The starting design was a 64-residue minibinder of three helices, modelled against a ChsH2 C-terminal OB-fold domain-containing protein from Pseudomonadota.

Target sequence: MKMSETKATLLKAPFELSYKYKRSSGPIMSQVFEGLAKKKILGSKSKANKVYAPAAEYDPHTREALTELIEVGPGGIIESWSWVHQPSNHHLIQTPFAFALIKLDGADTAMLHMISDCEKSDLAIGNRVKAVWSETPTESIADIQHFILDI

Starting design: SLLDEFKDLIEEAASALDDSEEGLFEFQLMASNALRYFELMGVDEEDIEKAREIAYKALKERAN

Structure prediction before any mutation:
């Protein structure tokens, strides 16, 4: 992708499509969501052996559809975090928690989720976390209810 | 607020990724995951749109 005019156009279009068509999953994401309901986290693997979690539908270098899934996690490490002091209206969680970028075991990228049941002072880059699964699976990212520290 | 903490996290993530095509792709995947997560957490549509604009602005600033 060119880094000038084309880059700006492509960035806008993917965000609009992603938001408007979230529930219209491609073949990779459909399997990822089915896996989540079965307490399995799947990433997608490129021919260069890069493992994306969140999973990618295509290889950004070759533009070819990815087909190889690989199980990642359910543990991982904190790569970055921000503390939510006071959750706002309509949140499922009404207590303070961390938003975190979590690199799952076996993944080369990080995904956003929450870390709960912890104190702000317990959070550090590189600390381990593990997934806590929802008791009511919906075939979505919310099937991971949250992460907790795994020290 | 939730949007303020999201902004801090997303801007930090944007500053840490390289300016390659793959780095921008990874940021898009993470941002799309975050927006879907907000929807499932029950964040209303107005705030999800604000979150989308925050992520888009962070990407646009890297592209410039």
């Amino acid at each position: 992708m060119k880094m000038s005019e084309t880059k700006a156009t492509l960035l806008k279009a993917p965000f609009e499509l992603s938001y408007k068509y979230k529930r219209s999953s491609g073949p990779i994401m459909s399997q990822v969501f089915e896996g989540l309901a079965k307490k399995k986290i799947l990433g997608s693997k490129s021919k260069a052996n890069k493992v994306y979690a969140p999973a990618a539908e295509y290889d950004p270098h070759t533009r070819e559809a990815l087909t190889e899934l690989i199980e990642v996690g359910p543990g991982g490490i904190i790569e970055s975090w921000s503390w939510v002091h006071q959750p706002s209206n309509h949140h499922l969680i009404q207590t303070p928690f961390a938003f975190a970028l979590i690199k799952l075991d076996g993944a080369d990228t990080a995904m956003l989720h929450m870390i709960s049941d912890c104190e702000k002072s317990d959070l550090a880059i590189g600390n381990r976390v593990k997934a806590v699964w929802s008791e009511t699976p919906t075939e979505s990212i919310a099937d991971i209810q949250h992460f907790i520290l795994d020290i | 607020s939730l949007l303020d903490e999201f902004k801090d996290l997303i801007e930090e993530a944007a500053s840490a990724l390289d300016d390659s095509e793959e780095g921008l792709f990874e940021f898009q995947l993470m941002a799309s995951n975050a927006l879907r997560y907000f929807e499932l957490m029950g964040v209303d549509e107005e705030d999800i749109e604000k979150a989308r604009e925050i992520a888009y602005k962070a990407l646009k600033e890297r592209a410039n």

The binder's first helix lay against the target's strands around Ser80 to Val84 and Phe99. Its second helix made most of the contacts, running from the target's Lys50 and Tyr52, past Leu112, to Phe33 and Ile141, while its third rested on the target's helical Phe15. All structures and effects described here were computed with a structure prediction model, and none was measured. Each step made one change to the template, meaning the best design up to that point.

Step 1 was Arg36Tyr, and the predicted interaction gained a great deal of strength over the template. In the middle of the interface, the arginine of the second helix had lain against the target's Lys22 and Phe33. Tyrosine kept both and reached Ile141 as well. A neutral ring plausibly suited these greasy surfaces better than a positive charge beside a lysine. Nearby, the binder's Tyr37 gained a hydrogen bond to the target's His113 but left Phe99, which the binder's Met41 now touched, and the binder's Asn33 lost its hydrogen bond to the target's Leu112 backbone. The change was carried forward.

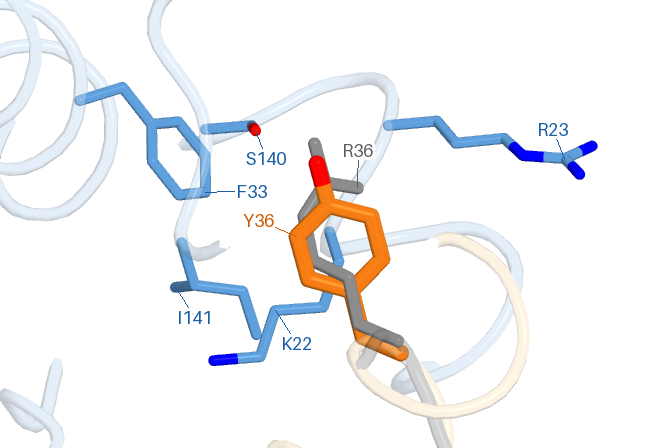
Arg36Tyr near the target's Lys22, Phe33 and Ile141, with the old side chain in gray, the new one in orange and target residues in blue. These views use one predicted model apiece and draw its polar contacts as dashes; some don't hold up in repeat predictions, and the text doesn't count them.

Step 2, Tyr36Glu, fell into a lower class of predicted affinity. Glutamate formed a salt bridge with the target's Arg23 and still touched Ile141, but gave up Lys22 and Phe33. On this template, the charge pair apparently did not make up for the ring's packing. Tyr36 stayed.

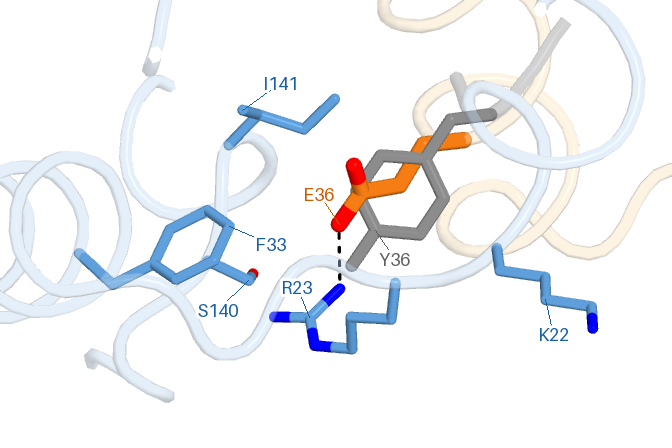
Tyr36Glu with the target's Lys22, Arg23, Phe33 and Ile141.

In step 3, Phe25Asn sharply lowered predicted affinity from the template's baseline. The phenylalanine, early in the second helix, had nestled among the target's Tyr52, Ala56, Tyr58 and Pro60. Asparagine held on to Pro60 alone, adding a hydrogen bond to its backbone. The small polar side chain probably left this largely hydrophobic pocket underfilled, and the change was dropped.

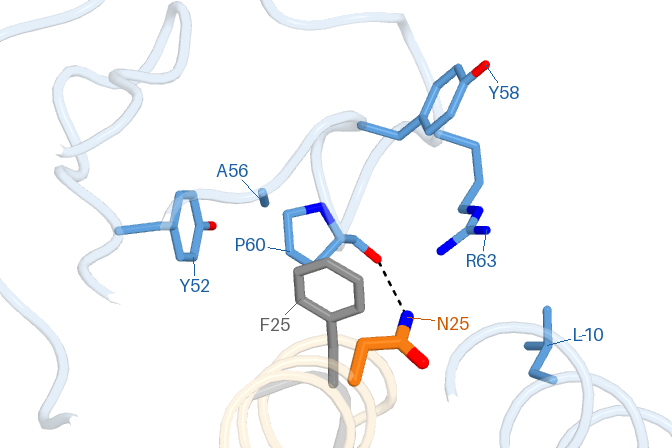
Phe25Asn among the target's Tyr52, Ala56, Tyr58 and Pro60.

Step 4 tried Ala34Tyr, which was predicted to be a far worse binder than the template. The alanine, midway along the second helix, had sat directly against the target's Leu112. The variant could not be placed on the target with confidence, so its contacts were unknown. Lack of room for a large ring was a likely cause, and alanine was retained.

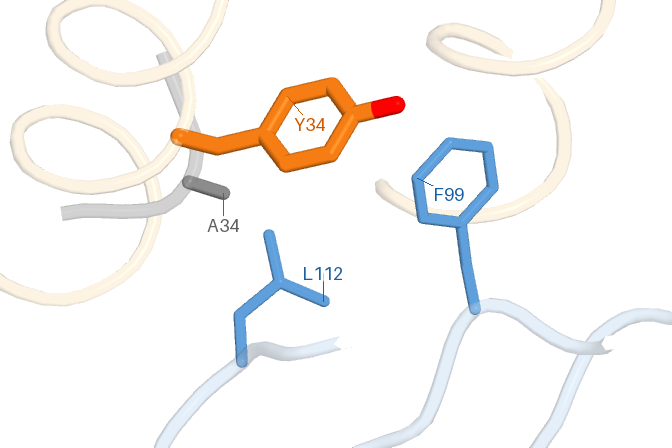
Ala34Tyr beside the target's Phe99 and Leu112.

With Glu22Leu in step 5, the modelled interaction lost strength. Near the start of the second helix, the glutamate had made a salt bridge with the target's Lys50 and hydrogen bonds to Tyr52 and His61. Leucine could make no such bonds and merely leaned on Pro60 and His61. Some contacts of the first helix also shifted, but the missing polar network was the simplest explanation. The template kept Glu22.

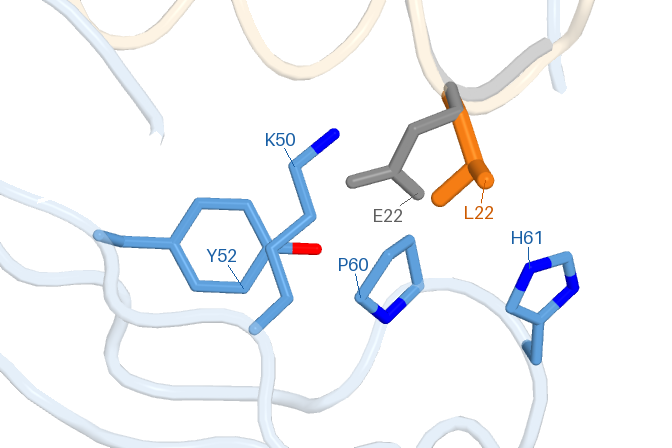
Glu22Leu with the target's Lys50, Tyr52, Pro60 and His61.

Step 6, Leu2Ile, left the predicted affinity class unaltered. At the tip of the first helix, leucine had touched the target's His91 and Phe99, whereas isoleucine touched Phe97 and Phe99. Either aliphatic shape seemed adequate for this aromatic patch, and the change was not adopted.

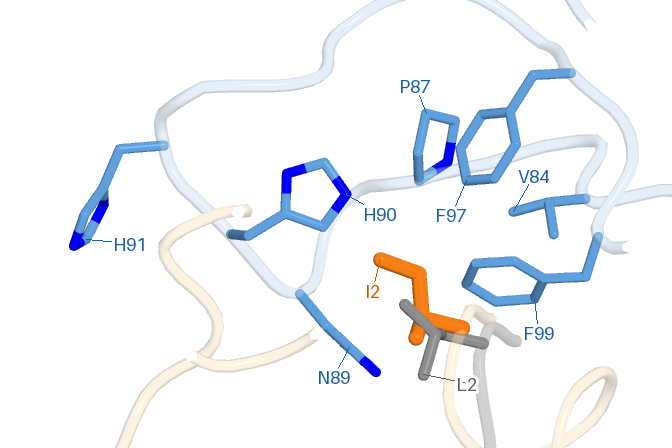
Leu2Ile near the target's His91, Phe97 and Phe99.

In step 7, Glu5Pro raised predicted affinity above the template's. The glutamate had hydrogen-bonded to the target's Ser82 and lain against Trp83 and Val84. Proline lost the hydrogen bonding but packed against all of these residues. Around it, the binder's Ser1 formed a backbone-to-backbone hydrogen bond with the target's Gln86, Leu2 reached the target's Val84, and Asp8 bonded to the target's Ser82, although a few packing contacts elsewhere lapsed. Proline is often tolerated near the start of a helix, and here it may have seated the binder's N-terminal end more snugly on the strand. This variant became the template.

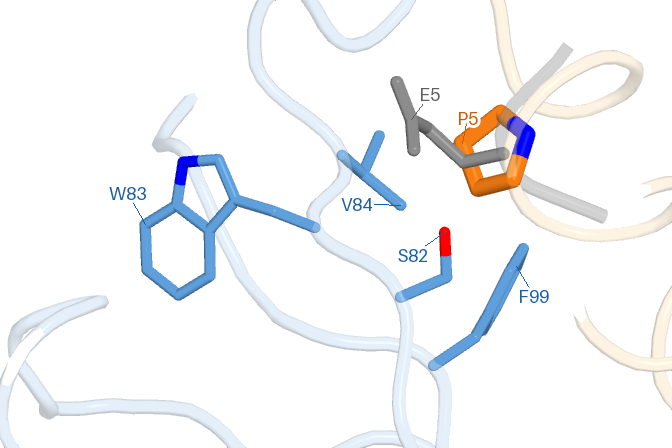
Glu5Pro against the target's Ser82, Trp83 and Val84.

Step 8 repeated Tyr36Glu, now alongside Pro5, and the variant was predicted to be about as good a binder as the template. Tyrosine had been resting on the target's Tyr21 and Phe33, while glutamate touched only Ile141, with no salt bridge. The contacts did not explain why a change that cost something in step 2 was tolerated here. The ring's advantage over glutamate apparently depended on the rest of the design. Tyr36 remained.

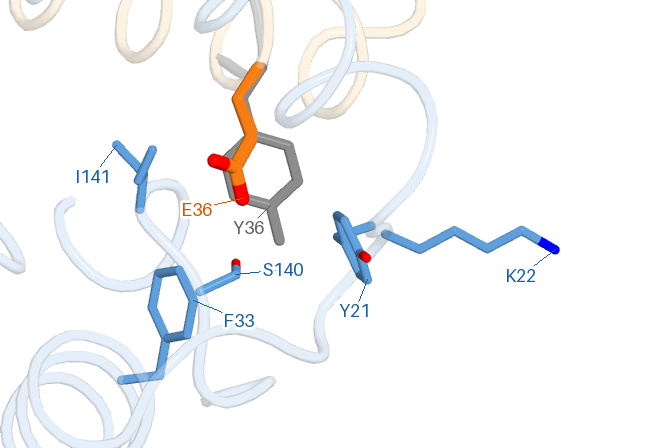
Tyr36Glu with the target's Tyr21, Lys22, Phe33 and Ile141.

Step 9 was Glu12His, and the computed interaction kept the template's strength. Both side chains only grazed the target's Ser80 from the first helix, which probably left the charge at this position with little to influence. The change was set aside.

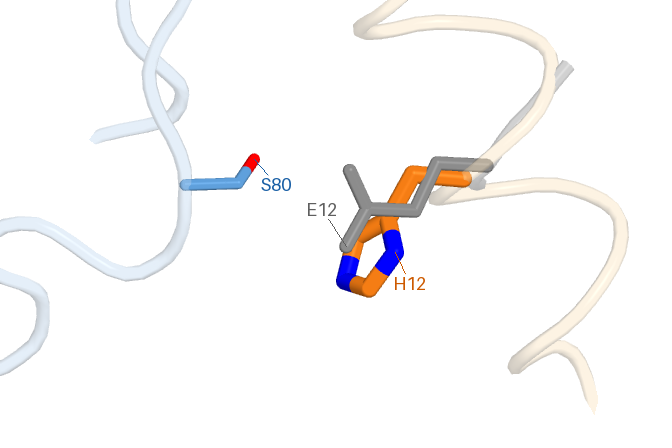
Glu12His near the target's Ser80.

For Gln28Tyr in step 10, the predicted affinity class was unchanged. Glutamine in the second helix had touched the target's Leu10. Tyrosine also reached Glu16 and Leu17 and hydrogen-bonded to the Glu16 backbone. The neighbouring binder residue Leu29, however, came away from the target's Pro54 and Ala55, so gains and losses may have cancelled. Gln28 was kept.

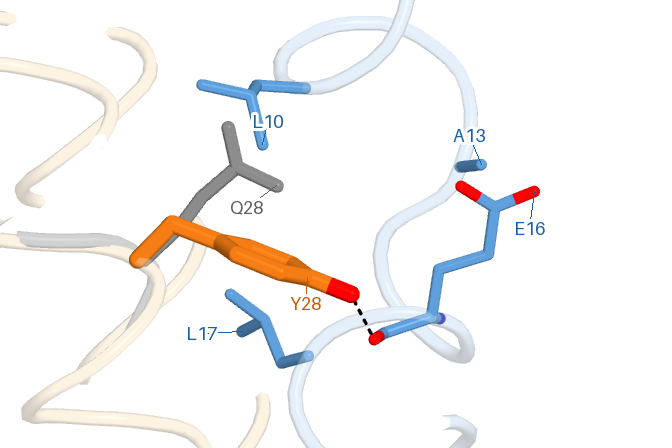
Gln28Tyr beside the target's Leu10, Glu16 and Leu17.

In step 11, Phe25Tyr held predicted affinity at the template's baseline. The ring still lay against the target's Tyr52, Ala56 and Pro60, and a hydrogen bond to the Tyr58 backbone replaced the packing on that residue. Taken with step 3, this suggested that the pocket rewarded aromatic bulk, while an added hydrogen bond brought little. Phenylalanine stayed.

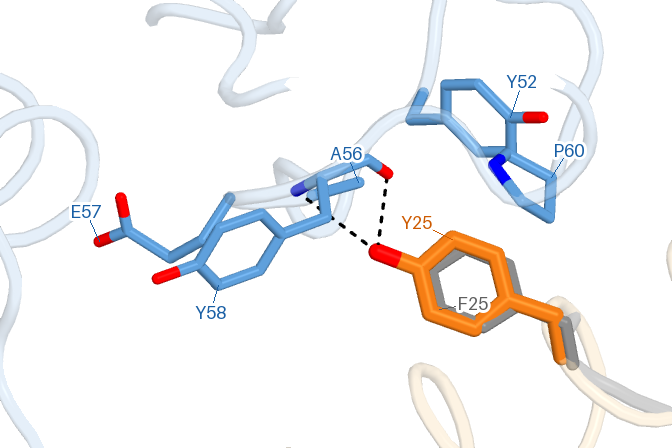
Phe25Tyr among the target's Tyr52, Ala56, Tyr58 and Pro60.

Step 12, Asp8Ser, gave a variant expected to bind about as well as the template. The aspartate's hydrogen bond from the first helix to the target's Ser82 disappeared, and serine hardly reached that residue. The backbone of the binder's Pro5 bonded to Ser82 instead, perhaps compensating. The change was not retained.

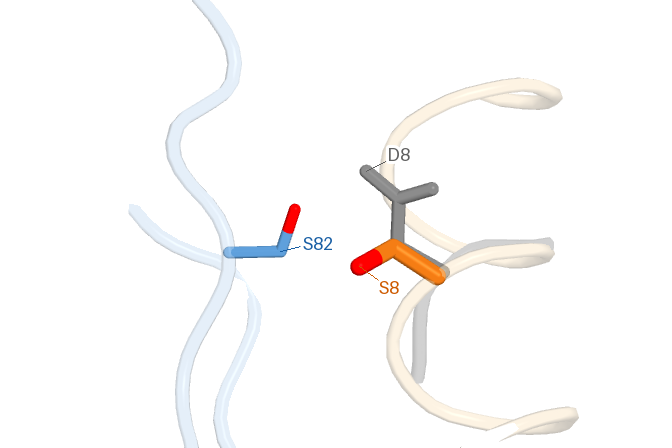
Asp8Ser next to the target's Ser82.

With Phe38Leu in step 13, the modelled interaction was about as strong as the template's. Both side chains reached from the second helix to the target's Phe99, with some reshuffling of the neighbouring contacts. A hydrophobic side chain seemed sufficient there, aromatic or not. The template kept Phe38.

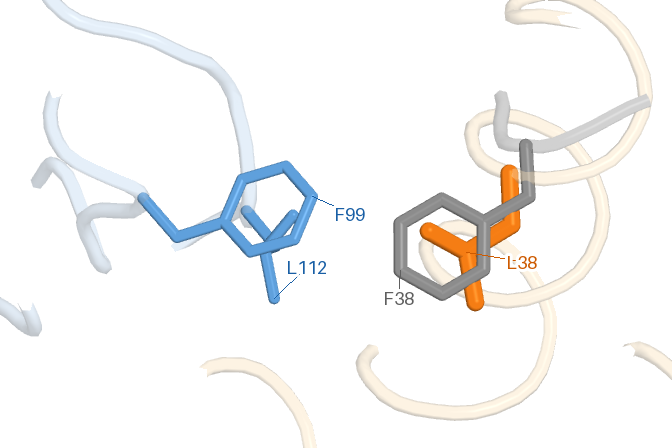
Phe38Leu beside the target's Phe99 and Leu112.

Step 14, Arg52His, stayed in the template's predicted affinity class. Like the arginine, histidine in the third helix rested on the target's Phe15, which suggested that the contact did not need a full positive charge. The second helix picked up contacts with the target's Leu11, Phe15 and Tyr19 without evident benefit, and Arg52 remained.

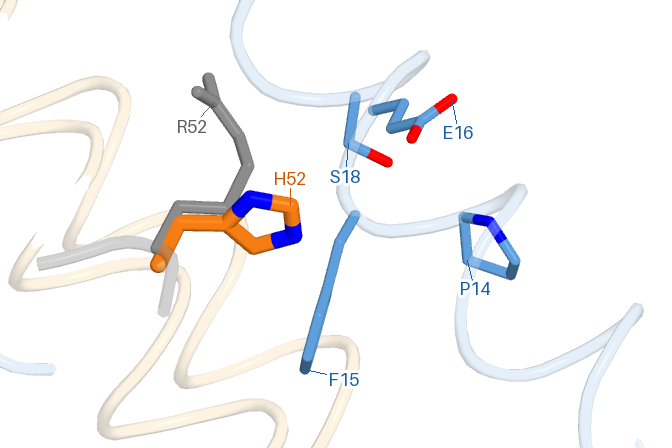
Arg52His near the target's Pro14 and Phe15.

In step 15, Tyr56Glu kept predicted affinity level with the template. One turn further along the third helix, tyrosine had covered the target's Leu11 and Phe15, and glutamate retained only Phe15. Either the ring contributed little, or new contacts from the binder's Ala31 to the target's Phe15 and from its Ile48 to the target's Tyr19 offset the loss. The change was not taken up.

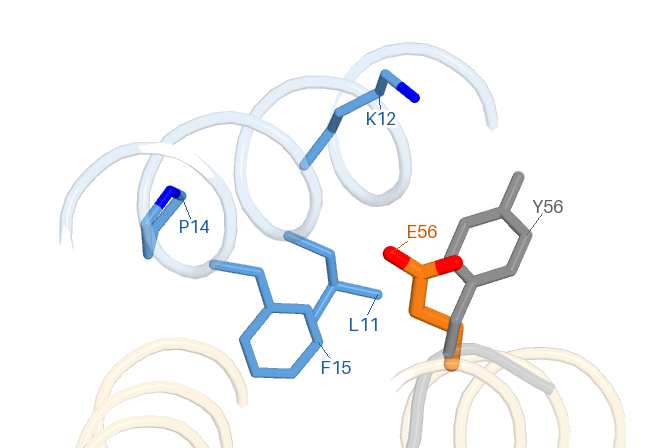
Tyr56Glu near the target's Leu11 and Phe15.

Step 16 was Asp8Leu, predicted to be as good a binder as the template, or nearly so. Leucine made no lasting contact with the target, and the backbone of the binder's Pro5 again took over the hydrogen bond to the target's Ser82. As in step 12, the aspartate's bond appeared dispensable. The template was left as it stood.

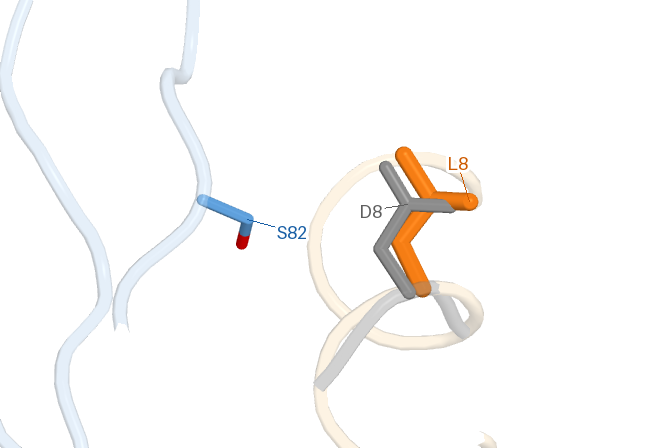
Asp8Leu next to the target's Ser82.

The best design overall was the one from step 7, carrying Arg36Tyr and Glu5Pro. Its modelled interface was confident, and it was predicted to bind far better than the starting design.

Final design: SLLDPFKDLIEEAASALDDSEEGLFEFQLMASNALYYFELMGVDEEDIEKAREIAYKALKERAN

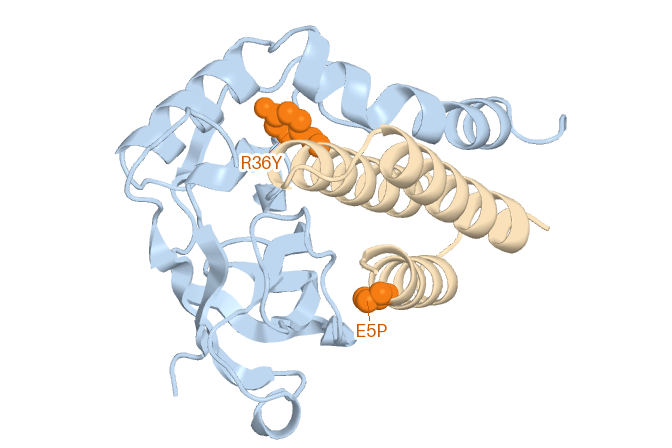
The whole final complex, with the target in pale blue, the binder in pale orange and the side chains that differ from the start as orange spheres.

Against this target, the predictions favored an interface carried mainly by the binder's second helix. They called for an aromatic ring at position 25, Phe or Tyr, in the pocket by the target's Tyr52 and Pro60, for glutamate at 22 to pair with the target's Lys50, Tyr52 and His61, and for a small residue such as alanine at 34 against the target's Leu112. At 36, near the target's Phe33, tyrosine was strongly preferred to arginine, though its edge over glutamate depended on the template. On the first helix, proline at 5 was favored against the target's Ser82 to Val84. Binder positions 2 and 38 accepted either hydrophobic residue tried, and 8, 12, 28, 52 and 56 were indifferent to the changes made. The predictions argued against bulk at 34, a small polar side chain at 25, a hydrophobic replacement at 22 and arginine at 36.